Mutating a nanobody against a VCBS repeat-containing protein

The target is a VCBS repeat-containing protein from a Gemmatimonadota bacterium.

Target sequence: MTSRAFLLPAVLVLLASTVRAQWASRSSAVPLWADSALTKAGFWAGYDFTSRVSPEIAYGDLDGDGLWDIALGIVDKAGRRHGVAIVNQIDRSVHILGAGKPLANGRVEFSDWSLAELLGYRAGVRVLDWHASGWFVWNGQTYVWVQDSE

Starting nanobody, numbered sequentially rather than by an antibody scheme: QVQLVETGGGLVQAGGSLRLSCAASGSTFGIYVMGWFRQAPGKEREFVATIIWSNDATYYADSVKGRFTISRDNGKNMVYLQMHSLKPEDTAIYYCAAVQESPTDPNVMTLYWGQGTQVTVSS

Folding the sequences together gives this model.
Amino acid sequence: MTSRAFLLPAVLVLLASTVRAQWASRSSAVPLWADSALTKAGFWAGYDFTSRVSPEIAYGDLDGDGLWDIALGIVDKAGRRHGVAIVNQIDRSVHILGAGKPLANGRVEFSDWSLAELLGYRAGVRVLDWHASGWFVWNGQTYVWVQDSE
Amino acid sequence: QVQLVETGGGLVQAGGSLRLSCAASGSTFGIYVMGWFRQAPGKEREFVATIIWSNDATYYADSVKGRFTISRDNGKNMVYLQMHSLKPEDTAIYYCAAVQESPTDPNVMTLYWGQGTQVTVSS
Repeated sequence: MTSRAFLLPAVLVLLASTVRAQWASRSSAVPLWADSALTKAGFWAGYDFTSRVSPEIAYGDLDGDGLWDIALGIVDKAGRRHGVAIVNQIDRSVHILGAGKPLANGRVEFSDWSLAELLGYRAGVRVLDWHASGWFVWNGQTYVWVQDSE
Repeated sequence: QVQLVETGGGLVQAGGSLRLSCAASGSTFGIYVMGWFRQAPGKEREFVATIIWSNDATYYADSVKGRFTISRDNGKNMVYLQMHSLKPEDTAIYYCAAVQESPTDPNVMTLYWGQGTQVTVSS
């Protein structure tokens, strides 16, 4: 005869979601909607994901609409230059930062970044390479560079 | 470019009130957001409050919610920080900040800082 006692699983830890605190591993975390958006945008023709950009992935409300967007470490195939791609959830738009596209400081790439708020208002991609003092932040239409004057 | 000048700092007893003002002058076109930061001795500059220029939406650090109010005067390029129920831990240099669009590159904005005004809250 079968006998057993079932124990309830441990309390599920519900992580508090804030737009400025989301980090995840690259290997498990690209949702189908973001992969579809990248494919539709023709991303794979010129770019790949890379582990040489740190972090490899982050989530947050980057365009201020209350939905989580995704930021991904990328490399351009032609020049092997590093940067970040952002996919906005609401419209599936794809935005390439660095990875061969000029930054306002004259460089064409970066490898270290974080999500950080500009003025407590909007999370953006804070570039951490070299004494870089700036963010890529959504302006209502695209991600623009905000240079810190100090 | 924009120039920022803070006024209204001073010494106040705990529980008291102060109103800080920030005047934006020079080339003031293209101001996108303005806000207040503060820096206590030996600490990093920390966010206090922000106001969005296009719609007057406001944002506050948790430590000041319910006590501080950011506002602006339409047409005067003035931003205010009304502070109530002040505590000794509010003692800091308060900096006005503004993000301004580049007149020559639509993909660039610049974050500018004022020189700061001292707020001292005695216990």

Every structure and change in binding described here is computed, not measured.

1. With Y to R at position 112 in place, the binder is predicted to bind the target worse. This CDR3 tyrosine rests against the target's S149, whereas the arginine only grazes it, and the neighbouring binder residue T110 also loses its contact with S149. A flat ring probably sits against this loop better than a flexible, charged chain does. The starting sequence remains the working design.

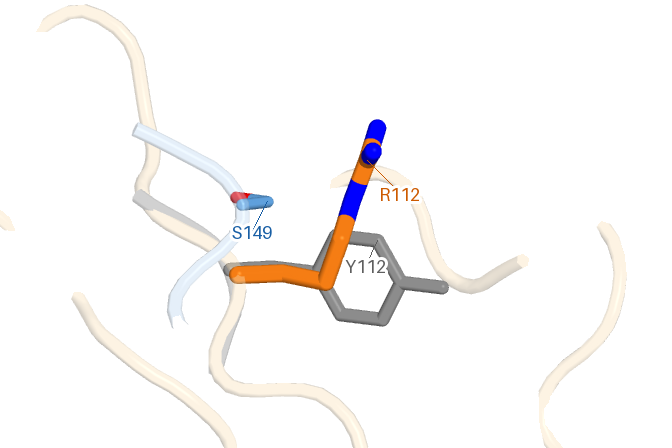
Y to R at position 112 beside target S149, with the old side chain in gray, the new one in orange and the target in blue. Here and below, any dashes link polar atoms that lie close in one sampled model; the discussion ignores those that don't recur across predictions.

2. Relative to the working design, Y to F at position 112 gives about the same predicted binding. Phenylalanine lies against target S149 just as tyrosine does. Taken with the first step, this suggests that the ring matters and its hydroxyl adds little. The working design keeps Y112.

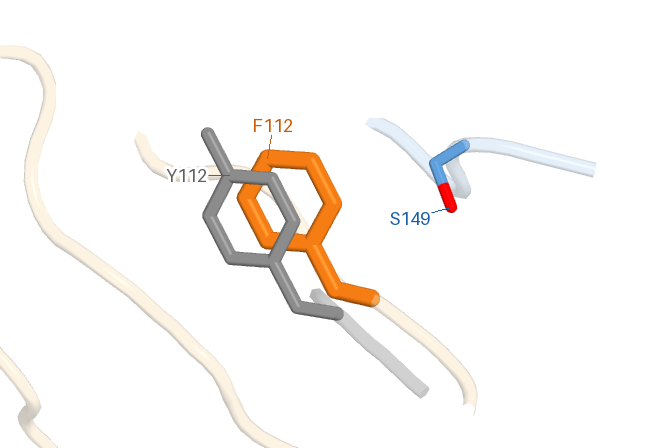
Y to F at position 112, next to target S149.

3. Carrying L to F at position 111, the binder is expected to bind far worse than the working design. L111, in CDR3, nestles against the target's L119, W135 and D148, while its backbone hydrogen-bonds to Q147 and S149. The variant cannot be placed reliably on the target, so its contacts are unknown. One possibility is that the ring is too bulky to fit without disturbing the backbone pairing. Leucine stays.

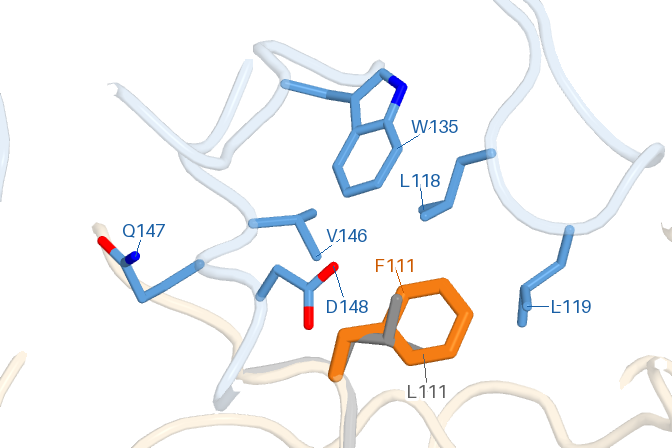
L to F at position 111, laid onto the earlier design's pose among target L118, L119, W135 and V146 to D148.

4. With T to Q at position 110, modelled binding is worse. The CDR3 threonine contacts target S149, and the glutamine leans on Q147 instead. That swap alone does not explain the loss. Both flanking binder residues pair with the target's backbone, so a beta-branched threonine may help by favoring an extended shape. The mutation is dropped.

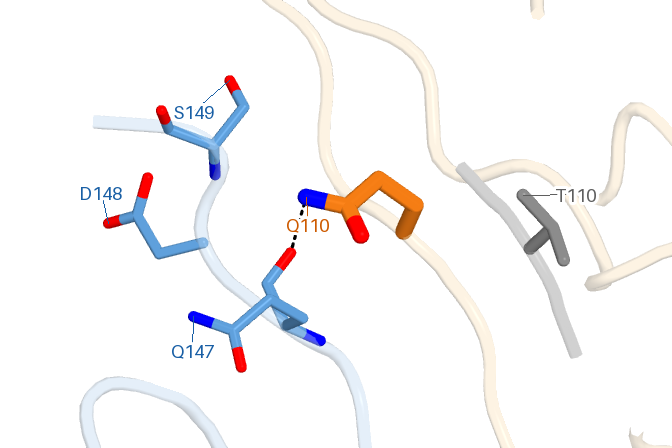
T to Q at position 110, with target Q147, D148 and S149.

5. Compared with the working design, L to D at position 111 makes a far poorer binder in the prediction. As with phenylalanine, no dependable bound arrangement emerges. Aspartate would remove leucine's greasy surface and put a charge beside target L119 and W135, where shedding water is likely to be costly. The site appears sensitive to both size and polarity, and L111 is retained.

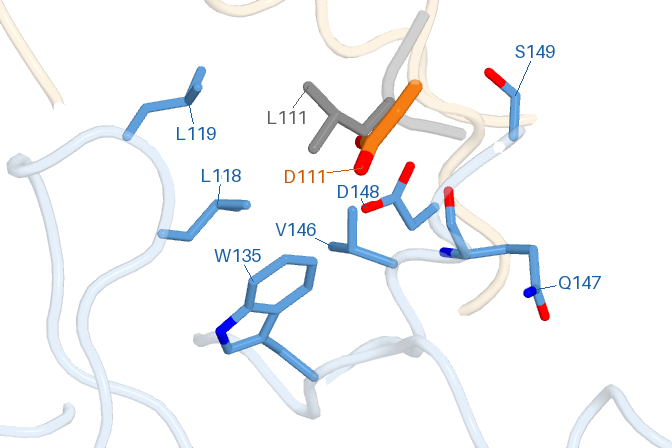
L to D at position 111, overlaid on the earlier design's pose near target L118, L119, W135 and V146 to S149.

6. Carrying I to L at position 52, the binder is predicted to bind better than the working design. Both versions of this CDR2 residue press against target Y121, but with leucine the binder's Y32 also meets that tyrosine. Moving the branch one carbon outward preserves size and hydrophobicity, and may let the surrounding side chains settle around the ring more comfortably. L52 joins the working design.

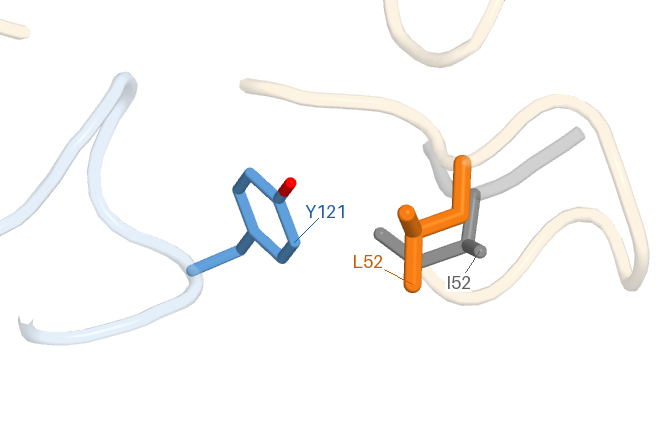
I to L at position 52, beside target Y121.

7. With L to W at position 52 in place, computed binding is far worse. Tryptophan still contacts target Y121, but the binder's Y32, V33 and T50 all lose their packing against it. The large indole seems to keep its own contact by crowding out its neighbours. The working design keeps L52.

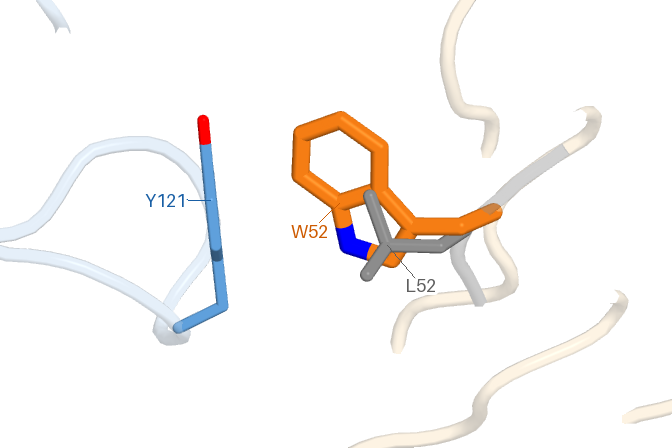
L to W at position 52, beside target Y121.

8. Relative to the working design, which now includes L52, L to F at position 111 gives far poorer predicted binding. Once more the variant has no trustworthy placement to compare with leucine's fit against target L119, W135 and D148. The gain in CDR2 apparently cannot offset this change in CDR3, so L111 stays.

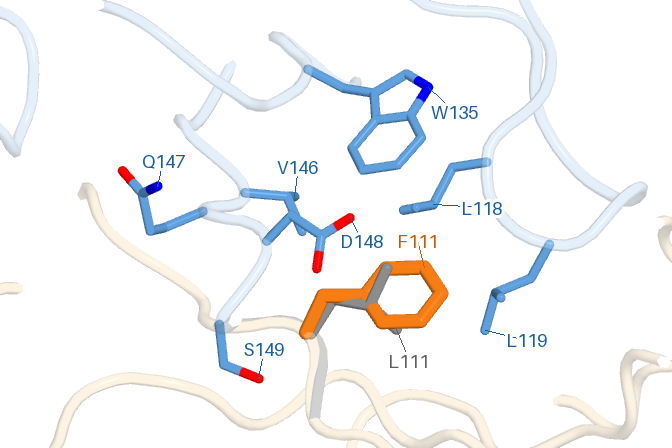
L to F at position 111, superimposed on the earlier design's pose with target L118, L119, W135 and V146 to S149.

9. Carrying L to N at position 52, the binder is expected to bind worse than the working design. Asparagine replaces leucine's packing against target Y121 with a hydrogen bond to it. An amide already bonds well to water, so the new bond probably does not repay the loss of nonpolar contact. The mutation is not kept.

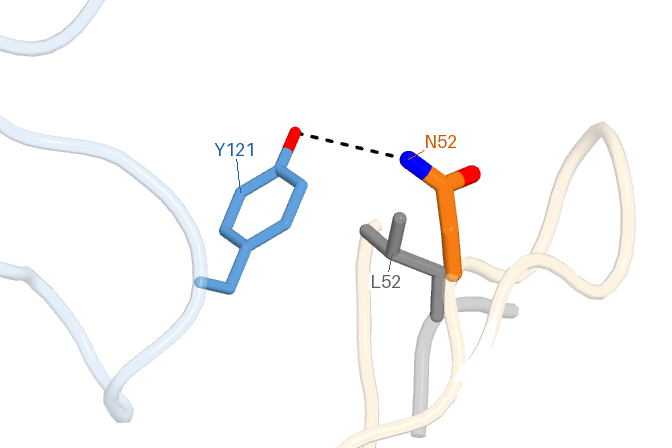
L to N at position 52, with target Y121.

10. With N to G at position 107, the binder is modelled as binding far worse. N107, in CDR3, makes a main-chain hydrogen bond with the backbone of target W145, while glycine only brushes V144 and W145. Glycine has the atoms to make the same bond, so the likely problem is its flexibility, which makes the loop harder to hold in the pairing geometry. N107 remains.

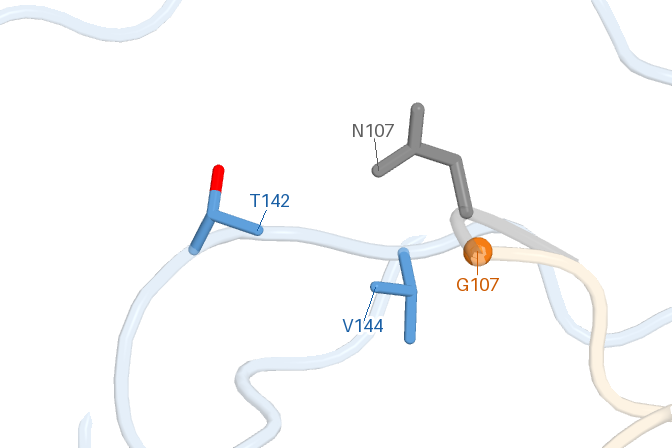
N to G at position 107, near target T142 and V144.

11. Against the working design, Y to D at position 59 yields a far weaker binder in the prediction. This CDR2 tyrosine lies against target Y121. The short aspartate loses that contact and hardly reaches G120, and the binder's V33 also comes away from Y121. The broad aromatic surface looks like an important part of the cradle around the target's ring. Y59 is kept.

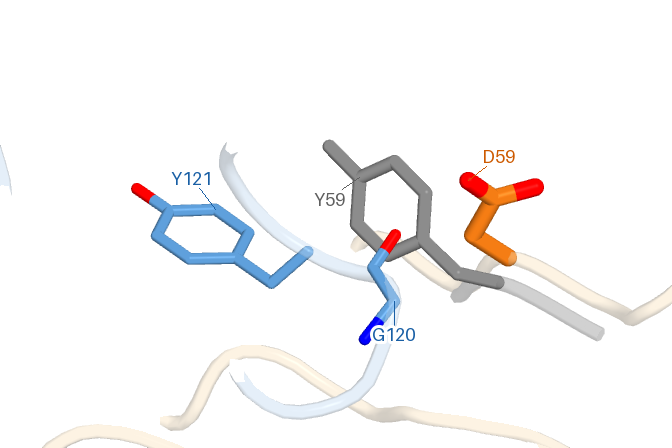
Y to D at position 59, with target G120 and Y121.

12. Carrying V to M at position 99, the binder is predicted to bind worse than the working design. The CDR3 valine touches target L118, L119 and V146, and methionine keeps L118 and V146 but misses L119. Elsewhere, binder T110 gains packing and a hydrogen bond with target Q147, while binder L111 loses contact with target D148. The longer chain may shift CDR3 into a less favorable fit despite the added bond. Valine stays.

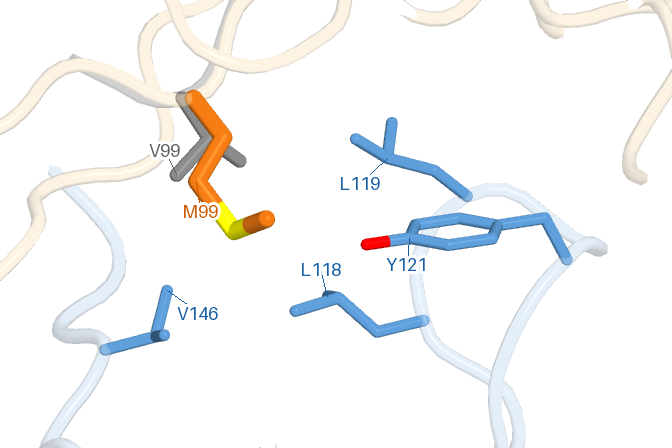
V to M at position 99, among target L118, L119, Y121 and V146.

13. With L to Q at position 52 in place, expected binding is worse. Leucine sits against target Y121, whereas glutamine finds no consistent partner, and the binder's V33 loses its contact with target L119. Both amides have now fallen short, as has tryptophan, which points to a preference for a medium-sized aliphatic side chain. L52 is retained.

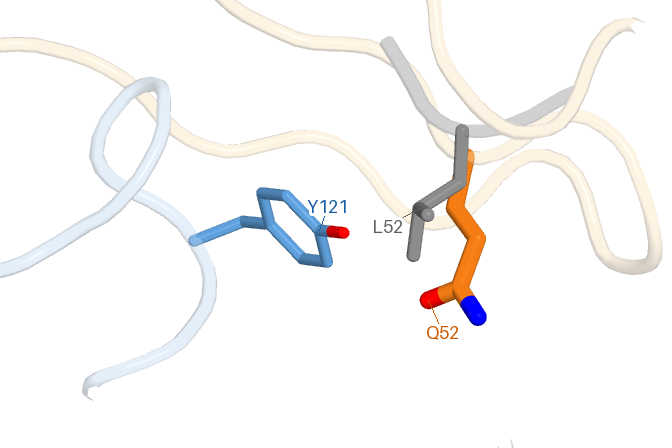
L to Q at position 52, next to target Y121.

14. Relative to the working design, V to A at position 33 makes a better predicted binder. The CDR1 valine contacts target L119 and Y121, while alanine only skims L119, and binder L111 also loses its packing against L119. These losses do not explain the gain, though a smaller side chain might relieve crowding. A33 joins L52 in the working design.

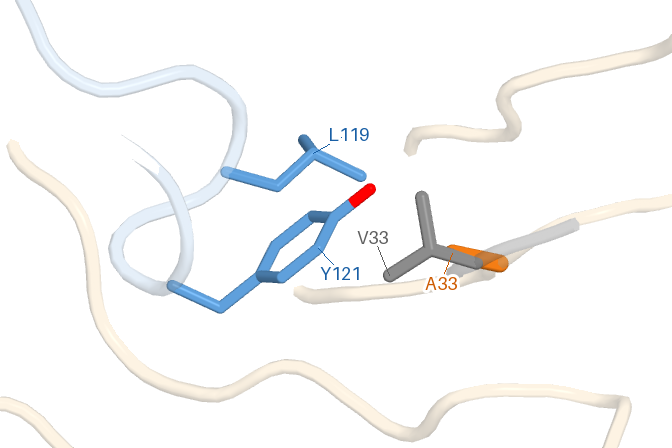
V to A at position 33, with target L119 and Y121.

15. Carrying Y to D at position 32, the binder is computed to bind better than the working design. At this stage the CDR1 tyrosine makes only glancing contact with target Y121, W138 and N139. Aspartate forms a salt bridge with target R122, although binder T110 loses its contact with target S149. Trading a loosely engaged ring for a complementary charge plausibly accounts for the gain, and D32 is carried forward.

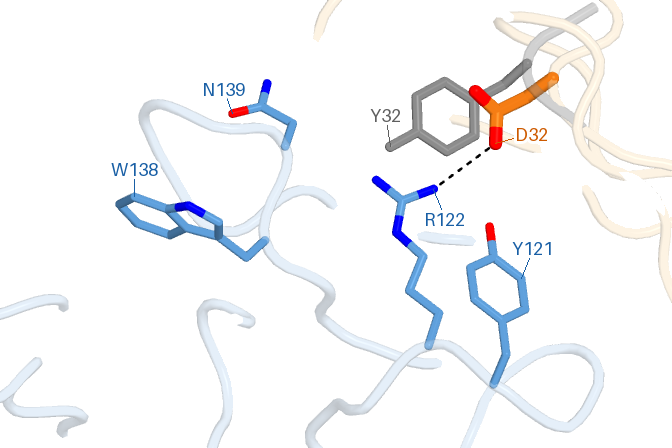
Y to D at position 32, with target Y121, R122, W138 and N139.

The best design overall combines Y to D at position 32, V to A at position 33 and I to L at position 52. It is predicted to bind far better than the starting nanobody, and its interface is modelled with confidence.

Final sequence: QVQLVETGGGLVQAGGSLRLSCAASGSTFGIDAMGWFRQAPGKEREFVATILWSNDATYYADSVKGRFTISRDNGKNMVYLQMHSLKPEDTAIYYCAAVQESPTDPNVMTLYWGQGTQVTVSS

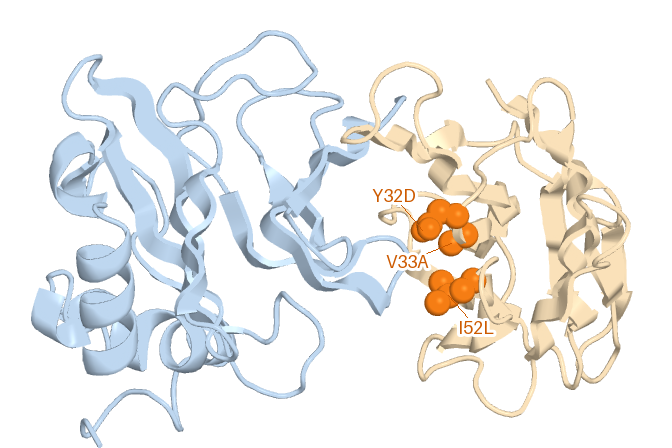
The whole final complex, with the target in pale blue, the binder in pale orange and the side chains that differ from the start as orange spheres.

So what does this target want from a binder? The predictions favor a CDR3 that runs along the target from W145 to S149, pairing backbone to backbone through binder N107, M109 and L111. They favor leucine at 111, beside target W135, and asparagine over glycine at 107. Compact, beta-branched residues fare better at 99 and 110 than the longer ones tried, and either tyrosine or phenylalanine serves at 112.

Around target Y121, the predictions favor a close but uncrowded fit, with leucine at binder position 52, tyrosine at 59 and a small alanine at 33. An aspartate at 32 complements the adjacent target R122. The modelled interface also uses binder F37, F47 and T50 against target L119, a salt bridge from binder R45 to target E150, and a hydrogen bond from binder W113 to target D148, though none of these positions is tested by mutation.

The changes to avoid most, going by predicted binding, are a bulky ring at 52 or 111, aspartate at 59 or 111, and glycine at 107. Amides at 52 and arginine at 112 also carry a cost, and an extra hydrogen bond is no assurance of a gain when it comes at the expense of hydrophobic packing.